# An antibody Fv against a LuxR-type helix-turn-helix protein

A methionine in a loop near the N-terminus is the landmark of this site, with several antibody side chains gathered around it. It belongs to our target, an HTH LuxR-type domain-containing protein from Bacteroidota.

Target sequence: MNREKDVVPSIMGIDTQDIKMIELIAEGRTYSEISEELKVKPSKVETLRKLLISKTRTRNTASLVSFAYRYGLLKV

Starting Fv: VH: QVQLKESGPGILQPSQTLSLTCSFSGFSLTSSGNSISWIRQPSGKGLEWLAHIWGDDYKFYNPSLKSRLKISKDTSNNQVFLKITSVDTADTATYYCVQGGPGYWGQGTSVTVSS VL: DIVLTQSPGSLAVSLGQRATISCRASESVSDGDTNYLHWYQQKPGQPPKLLIYRASNRASGIPDRFSGSGSRTDFTLTINPVEADDVATYYCQQGFSVPVTFGAGTKLEIK

Computed backbone of the complex, before any changes:
Amino acid sequence: MNREKDVVPSIMGIDTQDIKMIELIAEGRTYSEISEELKVKPSKVETLRKLLISKTRTRNTASLVSFAYRYGLLKV
Amino acid sequence: QVQLKESGPGILQPSQTLSLTCSFSGFSLTSSGNSISWIRQPSGKGLEWLAHIWGDDYKFYNPSLKSRLKISKDTSNNQVFLKITSVDTADTATYYCVQGGPGYWGQGTSVTVSS
Amino acid sequence: DIVLTQSPGSLAVSLGQRATISCRASESVSDGDTNYLHWYQQKPGQPPKLLIYRASNRASGIPDRFSGSGSRTDFTLTINPVEADDVATYYCQQGFSVPVTFGAGTKLEIK
């Protein structure tokens, strides 16, 4: 149990919040719905999306979703 | 306390499938935040990330190796597995499993693909 | 992939002196707030051991003679003073972009 809030970072640049966002995008959810599900401000949703595009080295939302399916982050 | 231990075949021949097991304790993959990575290191060389699996079964593979890699888990037995198909001598390395935070590494298992 | 270039490839330092190891990333490894650059020590026959995470934070149990600095693309690991126990290979690793990548390593020896 990580009682002291062990701050050892994840080896991956993508965490489960990131993957959940991609999943919600792929389901066609609006930014407002994503904001509610992830419990972040709507303005933060766009920031996180842009960061995900940077982390995955993709060009846009469509290629981000395609990337996720090709590499197994999302399942069919 | 977190512990990880890898096991594998030691020696294979080219074209065979490498099967690796990571047995761990001190944490569980029942939580979506916990995860395991596989990383390998050829003798005297650098480190290469292979694959990652999260507790909610999200998976991610190194794109250069993706077609040959399969990662899976058995959450109830605290095990993660990696398969690498169609091995050749370039796959000779020490293979490590790593808790998703980079501070906890197994001791490694040596794999040699003999020609 | 983000390429991490470590320099030097090897160095020899006298006991009690300062060792400085550089890691330069081909693209930023920062999200604007956090630098996802980590440093490891690997002694022969052992797995890598985390020294510094997020550029400048010492991992639990790491003595303060190890320090990290830098941001975005340029990072430095400093060992001061160098002790005999520090003979090892040091790697940087970025955790910002997929796939995860490592530097080629810097071997530290005692003169």

Every structure and every change in binding described here is a computer prediction, with no laboratory measurement behind it. Binder residues carry H: or L: for the heavy or light chain, and target residues have no prefix. Numbering is sequential along each chain. Each step mutates the baseline, the best design so far.

## Step 1

Changing H:Gly101 to Trp, L:Asp31 to Tyr and L:Tyr53 to Ile makes the design rank far lower. In the baseline, H:Gly101 of CDR-H3 skims the loop from Val8 to Ile11, L:Asp31 of CDR-L1 rests on Leu51, and framework L:Tyr53 lies against Pro9. The new bulk may not fit, but the variant has no reliable pose to inspect.

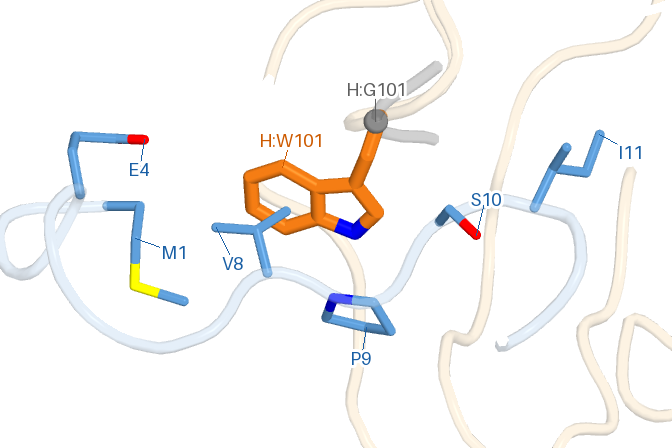
H:Gly101 to Trp near Val8, Pro9, Ser10 and Ile11, with the old side chain gray, the new one orange and the target blue. Throughout, dashed lines are the polar contacts of just the one model drawn; only those that persist from model to model count as bonds in the text.

## Step 2

With H:Ser32 to Thr and H:Gly101 to Ile, the ranking is essentially unchanged, so the baseline stays. In CDR-H1, threonine grazes Thr16 as serine did, and H:Ile101 only brushes Val8 through Ser10. Position 101 apparently has room for a side chain.

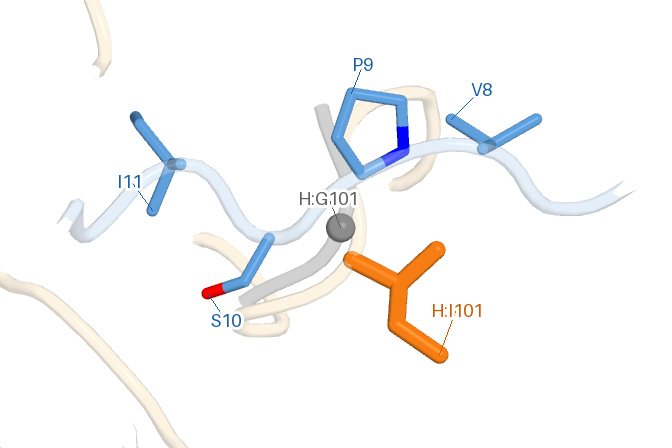
H:Gly101 to Ile beside Val8, Pro9, Ser10 and Ile11.

## Step 3

The CDR-H2 pair H:Tyr58 to Ser and H:Phe60 to Arg scores far below the baseline. H:Tyr58 normally leans on Ile19 and hydrogen-bonds to Glu23, while H:Phe60 nestles among Met12, Phe67, Tyr71 and Leu73. The variant cannot be placed with confidence. Serine is probably too short, and arginine's charge ill suited to that greasy patch.

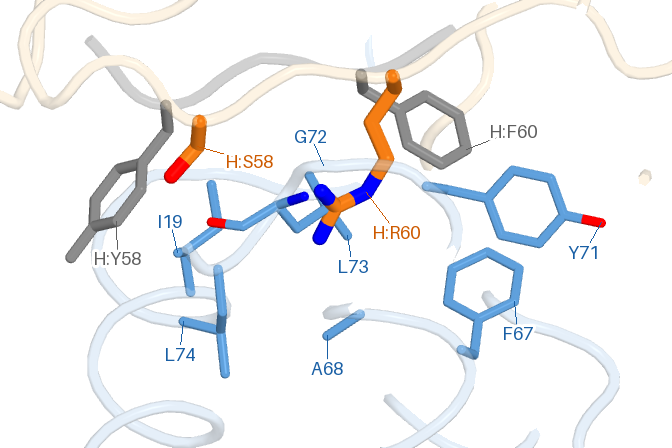
H:Phe60 to Arg and H:Tyr58 to Ser, overlaid on the earlier pose near Ile19, Phe67, Tyr71 and Leu73.

## Step 4

Combining H:Tyr58 to Phe, H:Phe60 to Tyr and L:Asp31 to Asn gives a much poorer predicted binder. These mutations remove the hydroxyl that bonds to Glu23, add one in the hydrophobic patch, and neutralize the residue beside Leu51. Any could matter, and the pose is too uncertain to decide.

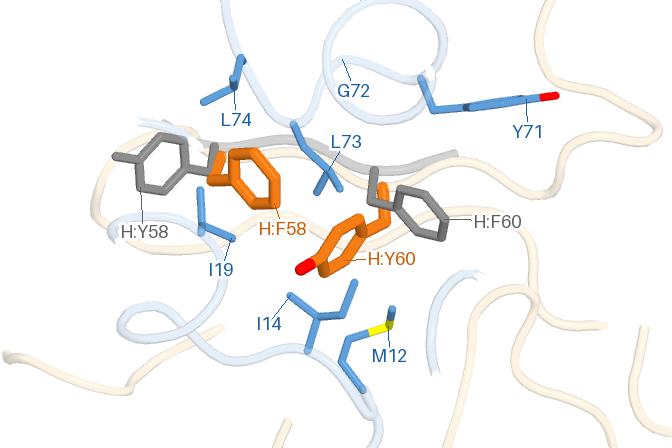
H:Tyr58 to Phe and H:Phe60 to Tyr, superimposed on the earlier pose near Met12, Ile19, Tyr71 and Leu73.

## Step 5

After H:Ser37 to Glu and L:Asp31 to Leu, the Fv is predicted to bind far more weakly. No dependable pose emerges. H:Ser37 of CDR-H1 lies just within reach of Ile11, where a charge may be unwelcome. Leucine looks a natural partner for Leu51, yet every replacement of L:Asp31 has accompanied a large drop, always alongside other mutations.

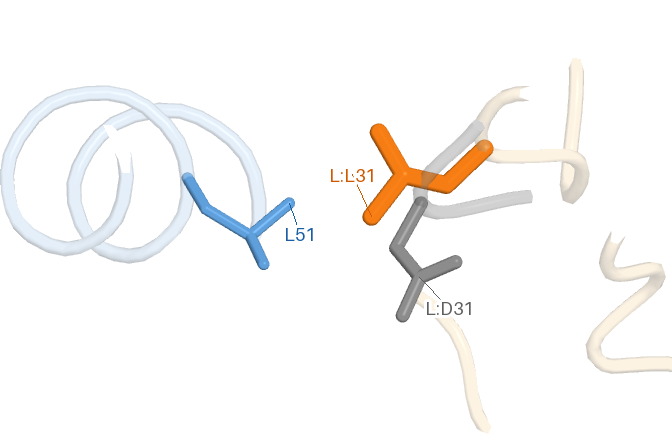
L:Asp31 to Leu, placed on the earlier pose next to Leu51.

## Step 6

With H:Gly100 to Gln and L:Val98 to Gln, the design ranks lower. In CDR-H3, position 100 trades its backbone hydrogen bond with Ile11 for contacts with Ser10 and Met12, and H:Pro102 leaves Val8. In CDR-L3, L:Gln98 keeps the backbone bond to Lys55 but sets a polar amide against Ile14, Phe67 and Tyr71. Either change could be costly.

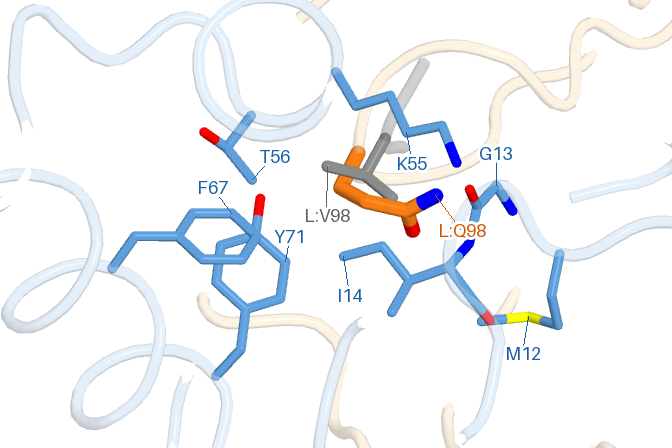
L:Val98 to Gln among Ile14, Lys55, Thr56, Phe67 and Tyr71.

## Step 7

H:Ser35 to Ala with H:Asp56 to Glu scores above the baseline, and both are carried forward. Position 35 in CDR-H1 has no consistent target contact either way. In CDR-H2, the longer glutamate settles against Thr16, which aspartate hardly reached, and H:Tyr58 gains packing against Thr16 and Glu23. The extra reach plausibly helps, though it is not tested alone.

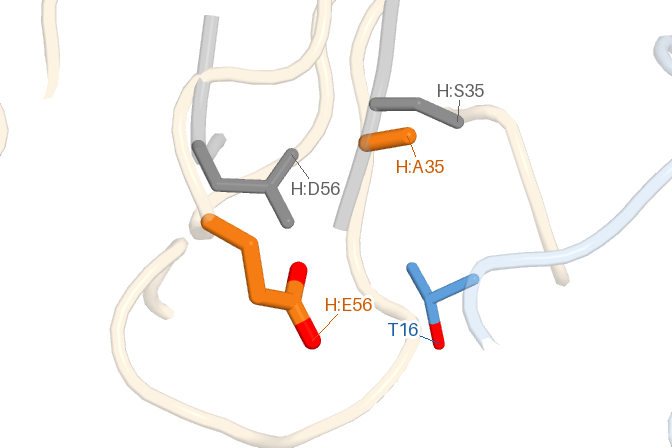
H:Asp56 to Glu and H:Ser35 to Ala, shown with Thr16.

## Step 8

Mutating H:Gly100 to Pro and L:Tyr53 to Arg yields a poorer predicted binder. Proline touches Ile11 but, lacking an amide hydrogen, cannot donate a backbone hydrogen bond, and the bond to Ile11 disappears. L:Arg53 retains Pro9 but gives up tyrosine's packing and hydrogen bond with Val7. New bonds to Leu73 and Ser10 elsewhere apparently do not compensate.

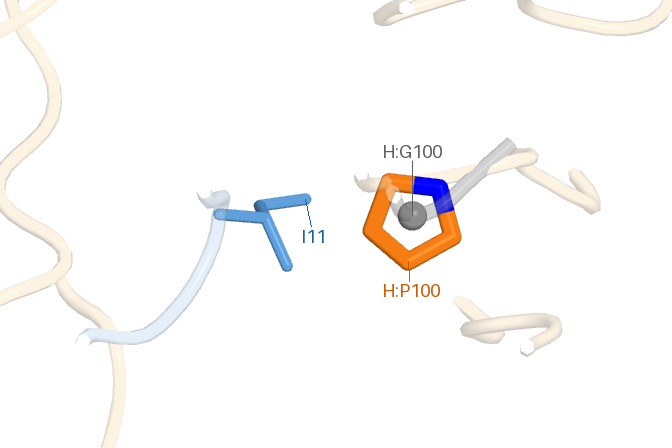
H:Gly100 to Pro beside Ile11.

## Step 9

The combination of H:Trp54 to Leu, H:Phe60 to Met and L:Val98 to Leu ranks lower. H:Trp54 of CDR-H2 spans Met12, Thr16 and Ile19, whereas leucine reaches only Ile19. H:Met60 holds Met12 and Leu73 but loses Ile14, Phe67 and Tyr71. L:Leu98 touches those residues, yet loses its backbone bond to Lys55. Hydrophobicity alone seems insufficient without the matching shape.

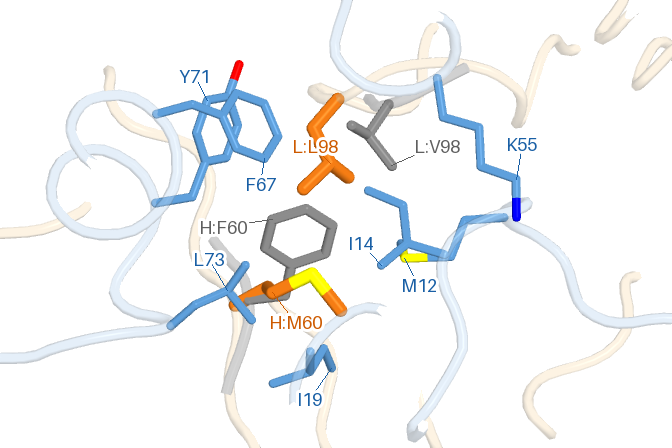
L:Val98 to Leu and H:Phe60 to Met around Met12, Ile14, Lys55, Phe67 and Tyr71.

## Step 10

With H:Trp54 to Thr, L:Arg54 to Tyr and L:Gln93 to Ile, predicted binding is weaker. Threonine makes no lasting target contact, H:Trp49 loses Met12, and H:Glu56 and H:Tyr58 lose Thr16. In CDR-L2, L:Tyr54 gains Pro9 and a hydrogen bond to the Ser10 backbone, while position 93 in CDR-L3 still only grazes Ile11. The missing tryptophan ring is the likeliest cause.

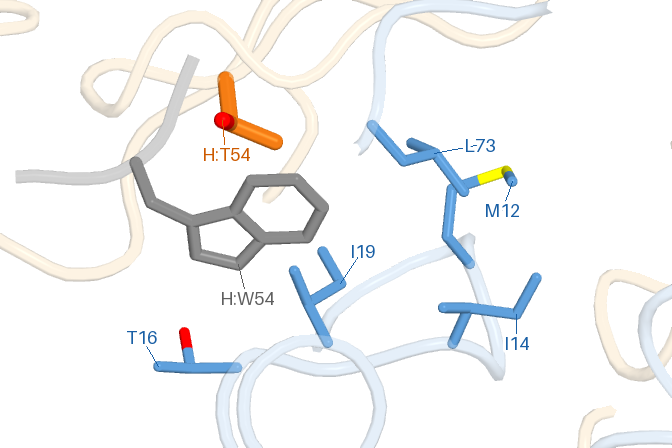
H:Trp54 to Thr facing Met12, Thr16, Ile19 and Leu73.

## Step 11

H:Thr30 to Ser plus L:Tyr53 to Met scores level with the baseline and is not kept. Position 30 in CDR-H1 stays off the interface. Methionine lies along Val7, Val8 and Pro9, and L:Arg54 picks up a hydrogen bond to the Val7 backbone, perhaps making up for the lost hydroxyl.

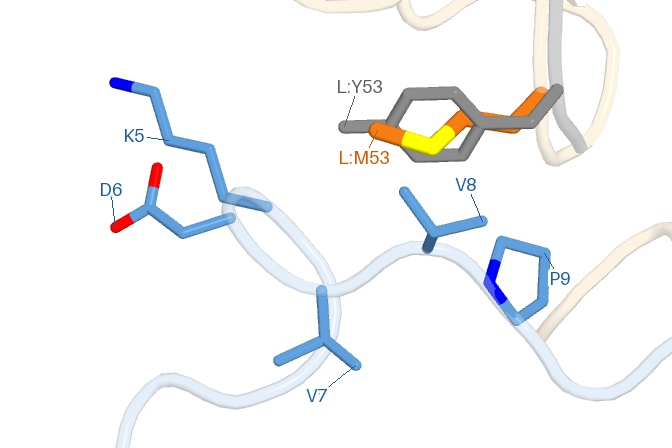
L:Tyr53 to Met alongside Val7, Val8 and Pro9.

## Step 12

Given H:Gly103 to Leu and L:Tyr36 to Gln, the Fv is predicted to bind more tightly and becomes the baseline. Leucine gives CDR-H3 a nonpolar surface against Val8, which glycine scarcely touched, and L:Tyr53 now meets Val8 too. L:Gln36 in CDR-L1 merely brushes Pro9. H:Lys59 and H:Lys66 also gain hydrogen bonds to the backbone of Leu73 and Arg70. Better coverage of the loop may explain the gain.

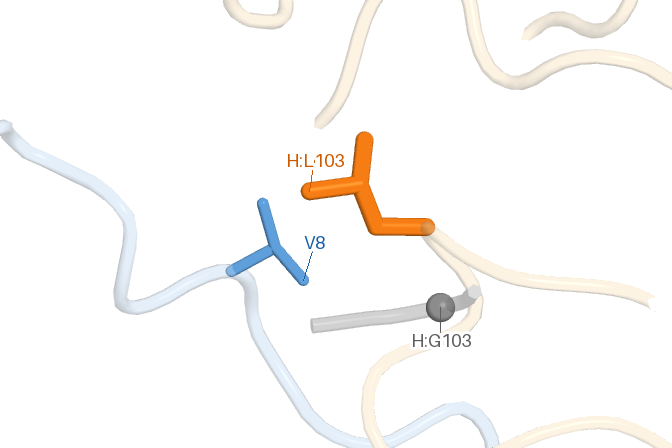
H:Gly103 to Leu next to Val8.

## Step 13

Together, H:Gly33 to Asp, H:Phe60 to Leu and H:Gly101 to Asp rank higher, and all three join the baseline. H:Asp33 in CDR-H1 has no stable target contact. H:Leu60 preserves the packing with Met12, Phe67, Tyr71 and Leu73, so this patch seems not to need a ring. H:Asp101 now rests on Ser10, while H:Lys66 releases Arg70. These contacts do not clearly explain the improvement.

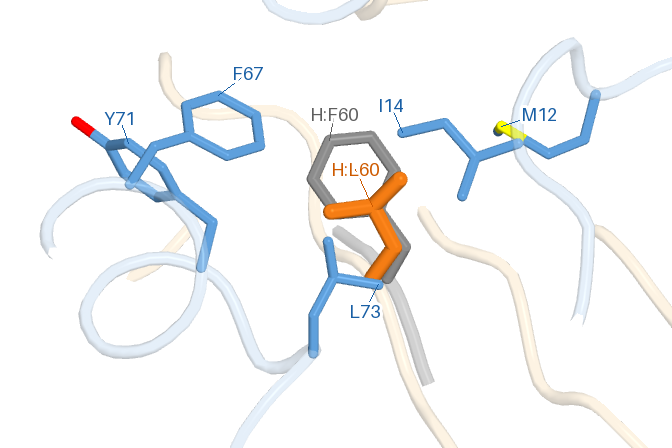
H:Phe60 to Leu amid Met12, Phe67, Tyr71 and Leu73.

## Step 14

A variant carrying H:Ser32 to His, H:Trp54 to Val and H:Leu103 to Val scores far below the baseline. Histidine touches Thr16, as serine does by now. H:Val54 keeps only Thr16, abandoning Met12, Ile19 and Leu73, and position 103 shifts from Ile11, its current partner, to Val8. Again, a small side chain seems unable to cover the tryptophan's footprint.

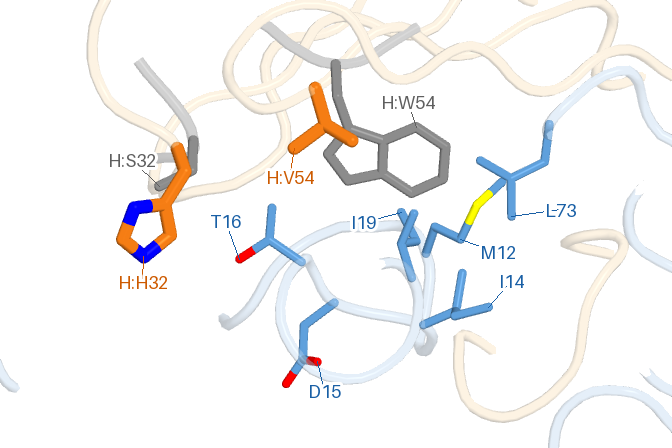
H:Trp54 to Val and H:Ser32 to His near Met12, Thr16, Ile19 and Leu73.

## Step 15

Pairing H:Glu56 to Leu with H:Tyr58 to Phe produces a poorer predicted binder. Leucine hardly reaches Thr16. Phenylalanine still lies against Ile19 and Glu23, but loses Thr16 and has no hydroxyl to bond with Glu23. This edge of the site appears to prefer polar tips.

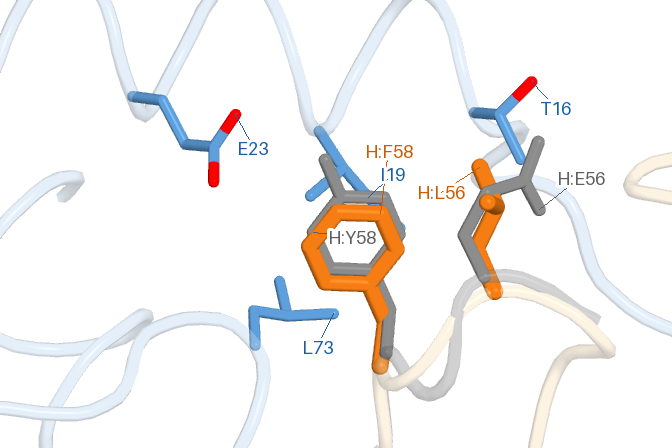
H:Tyr58 to Phe and H:Glu56 to Leu near Thr16, Ile19 and Glu23.

## What the target asks of a binder

The best design comes from step 13 and includes the mutations of steps 7 and 12. It ranks far higher than the starting Fv, with a confidently predicted interface.

Final Fv: VH: QVQLKESGPGILQPSQTLSLTCSFSGFSLTSSDNAISWIRQPSGKGLEWLAHIWGEDYKLYNPSLKSRLKISKDTSNNQVFLKITSVDTADTATYYCVQGDPLYWGQGTSVTVSS VL: DIVLTQSPGSLAVSLGQRATISCRASESVSDGDTNQLHWYQQKPGQPPKLLIYRASNRASGIPDRFSGSGSRTDFTLTINPVEADDVATYYCQQGFSVPVTFGAGTKLEIK

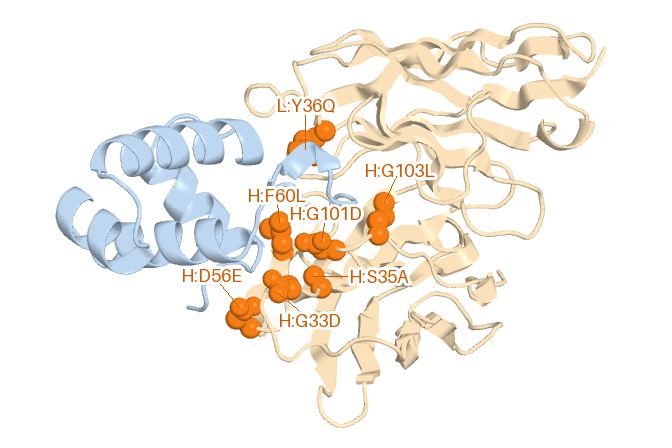
The final complex, with the target pale blue, the binder pale orange and side chains that differ from the start as orange spheres.

The predictions favor a hydrophobic enclosure for Met12, built from H:Trp49, H:His52, H:Trp54, H:Leu60 and L:Val100. They prefer a broad ring at H:54, leucine or phenylalanine at H:60, and a compact valine at L:98 against Ile14 and Phe67. At the rim, they favor H:Glu56 on Thr16 and the H:Tyr58 hydroxyl on Glu23.

Along Val7 to Ile11, the preferred pattern is nonpolar cover from H:Pro102, H:Leu103 and tyrosine or methionine at L:53. Backbone hydrogen bonds join H:Gly100 to Ile11, L:Gly95 to Gly13 and L:Val98 to Lys55. Salt bridges from L:Glu27 to Arg57 and H:Asp57 to Lys75 complete the modelled interface, though neither is tested by mutation.

Since every step combines mutations, lessons about single positions remain inferences. With that caution, the predictions argue against shrinking H:Trp54, putting polar groups at H:60 or L:98, removing the H:Tyr58 hydroxyl, and replacing H:Gly100 or L:Asp31.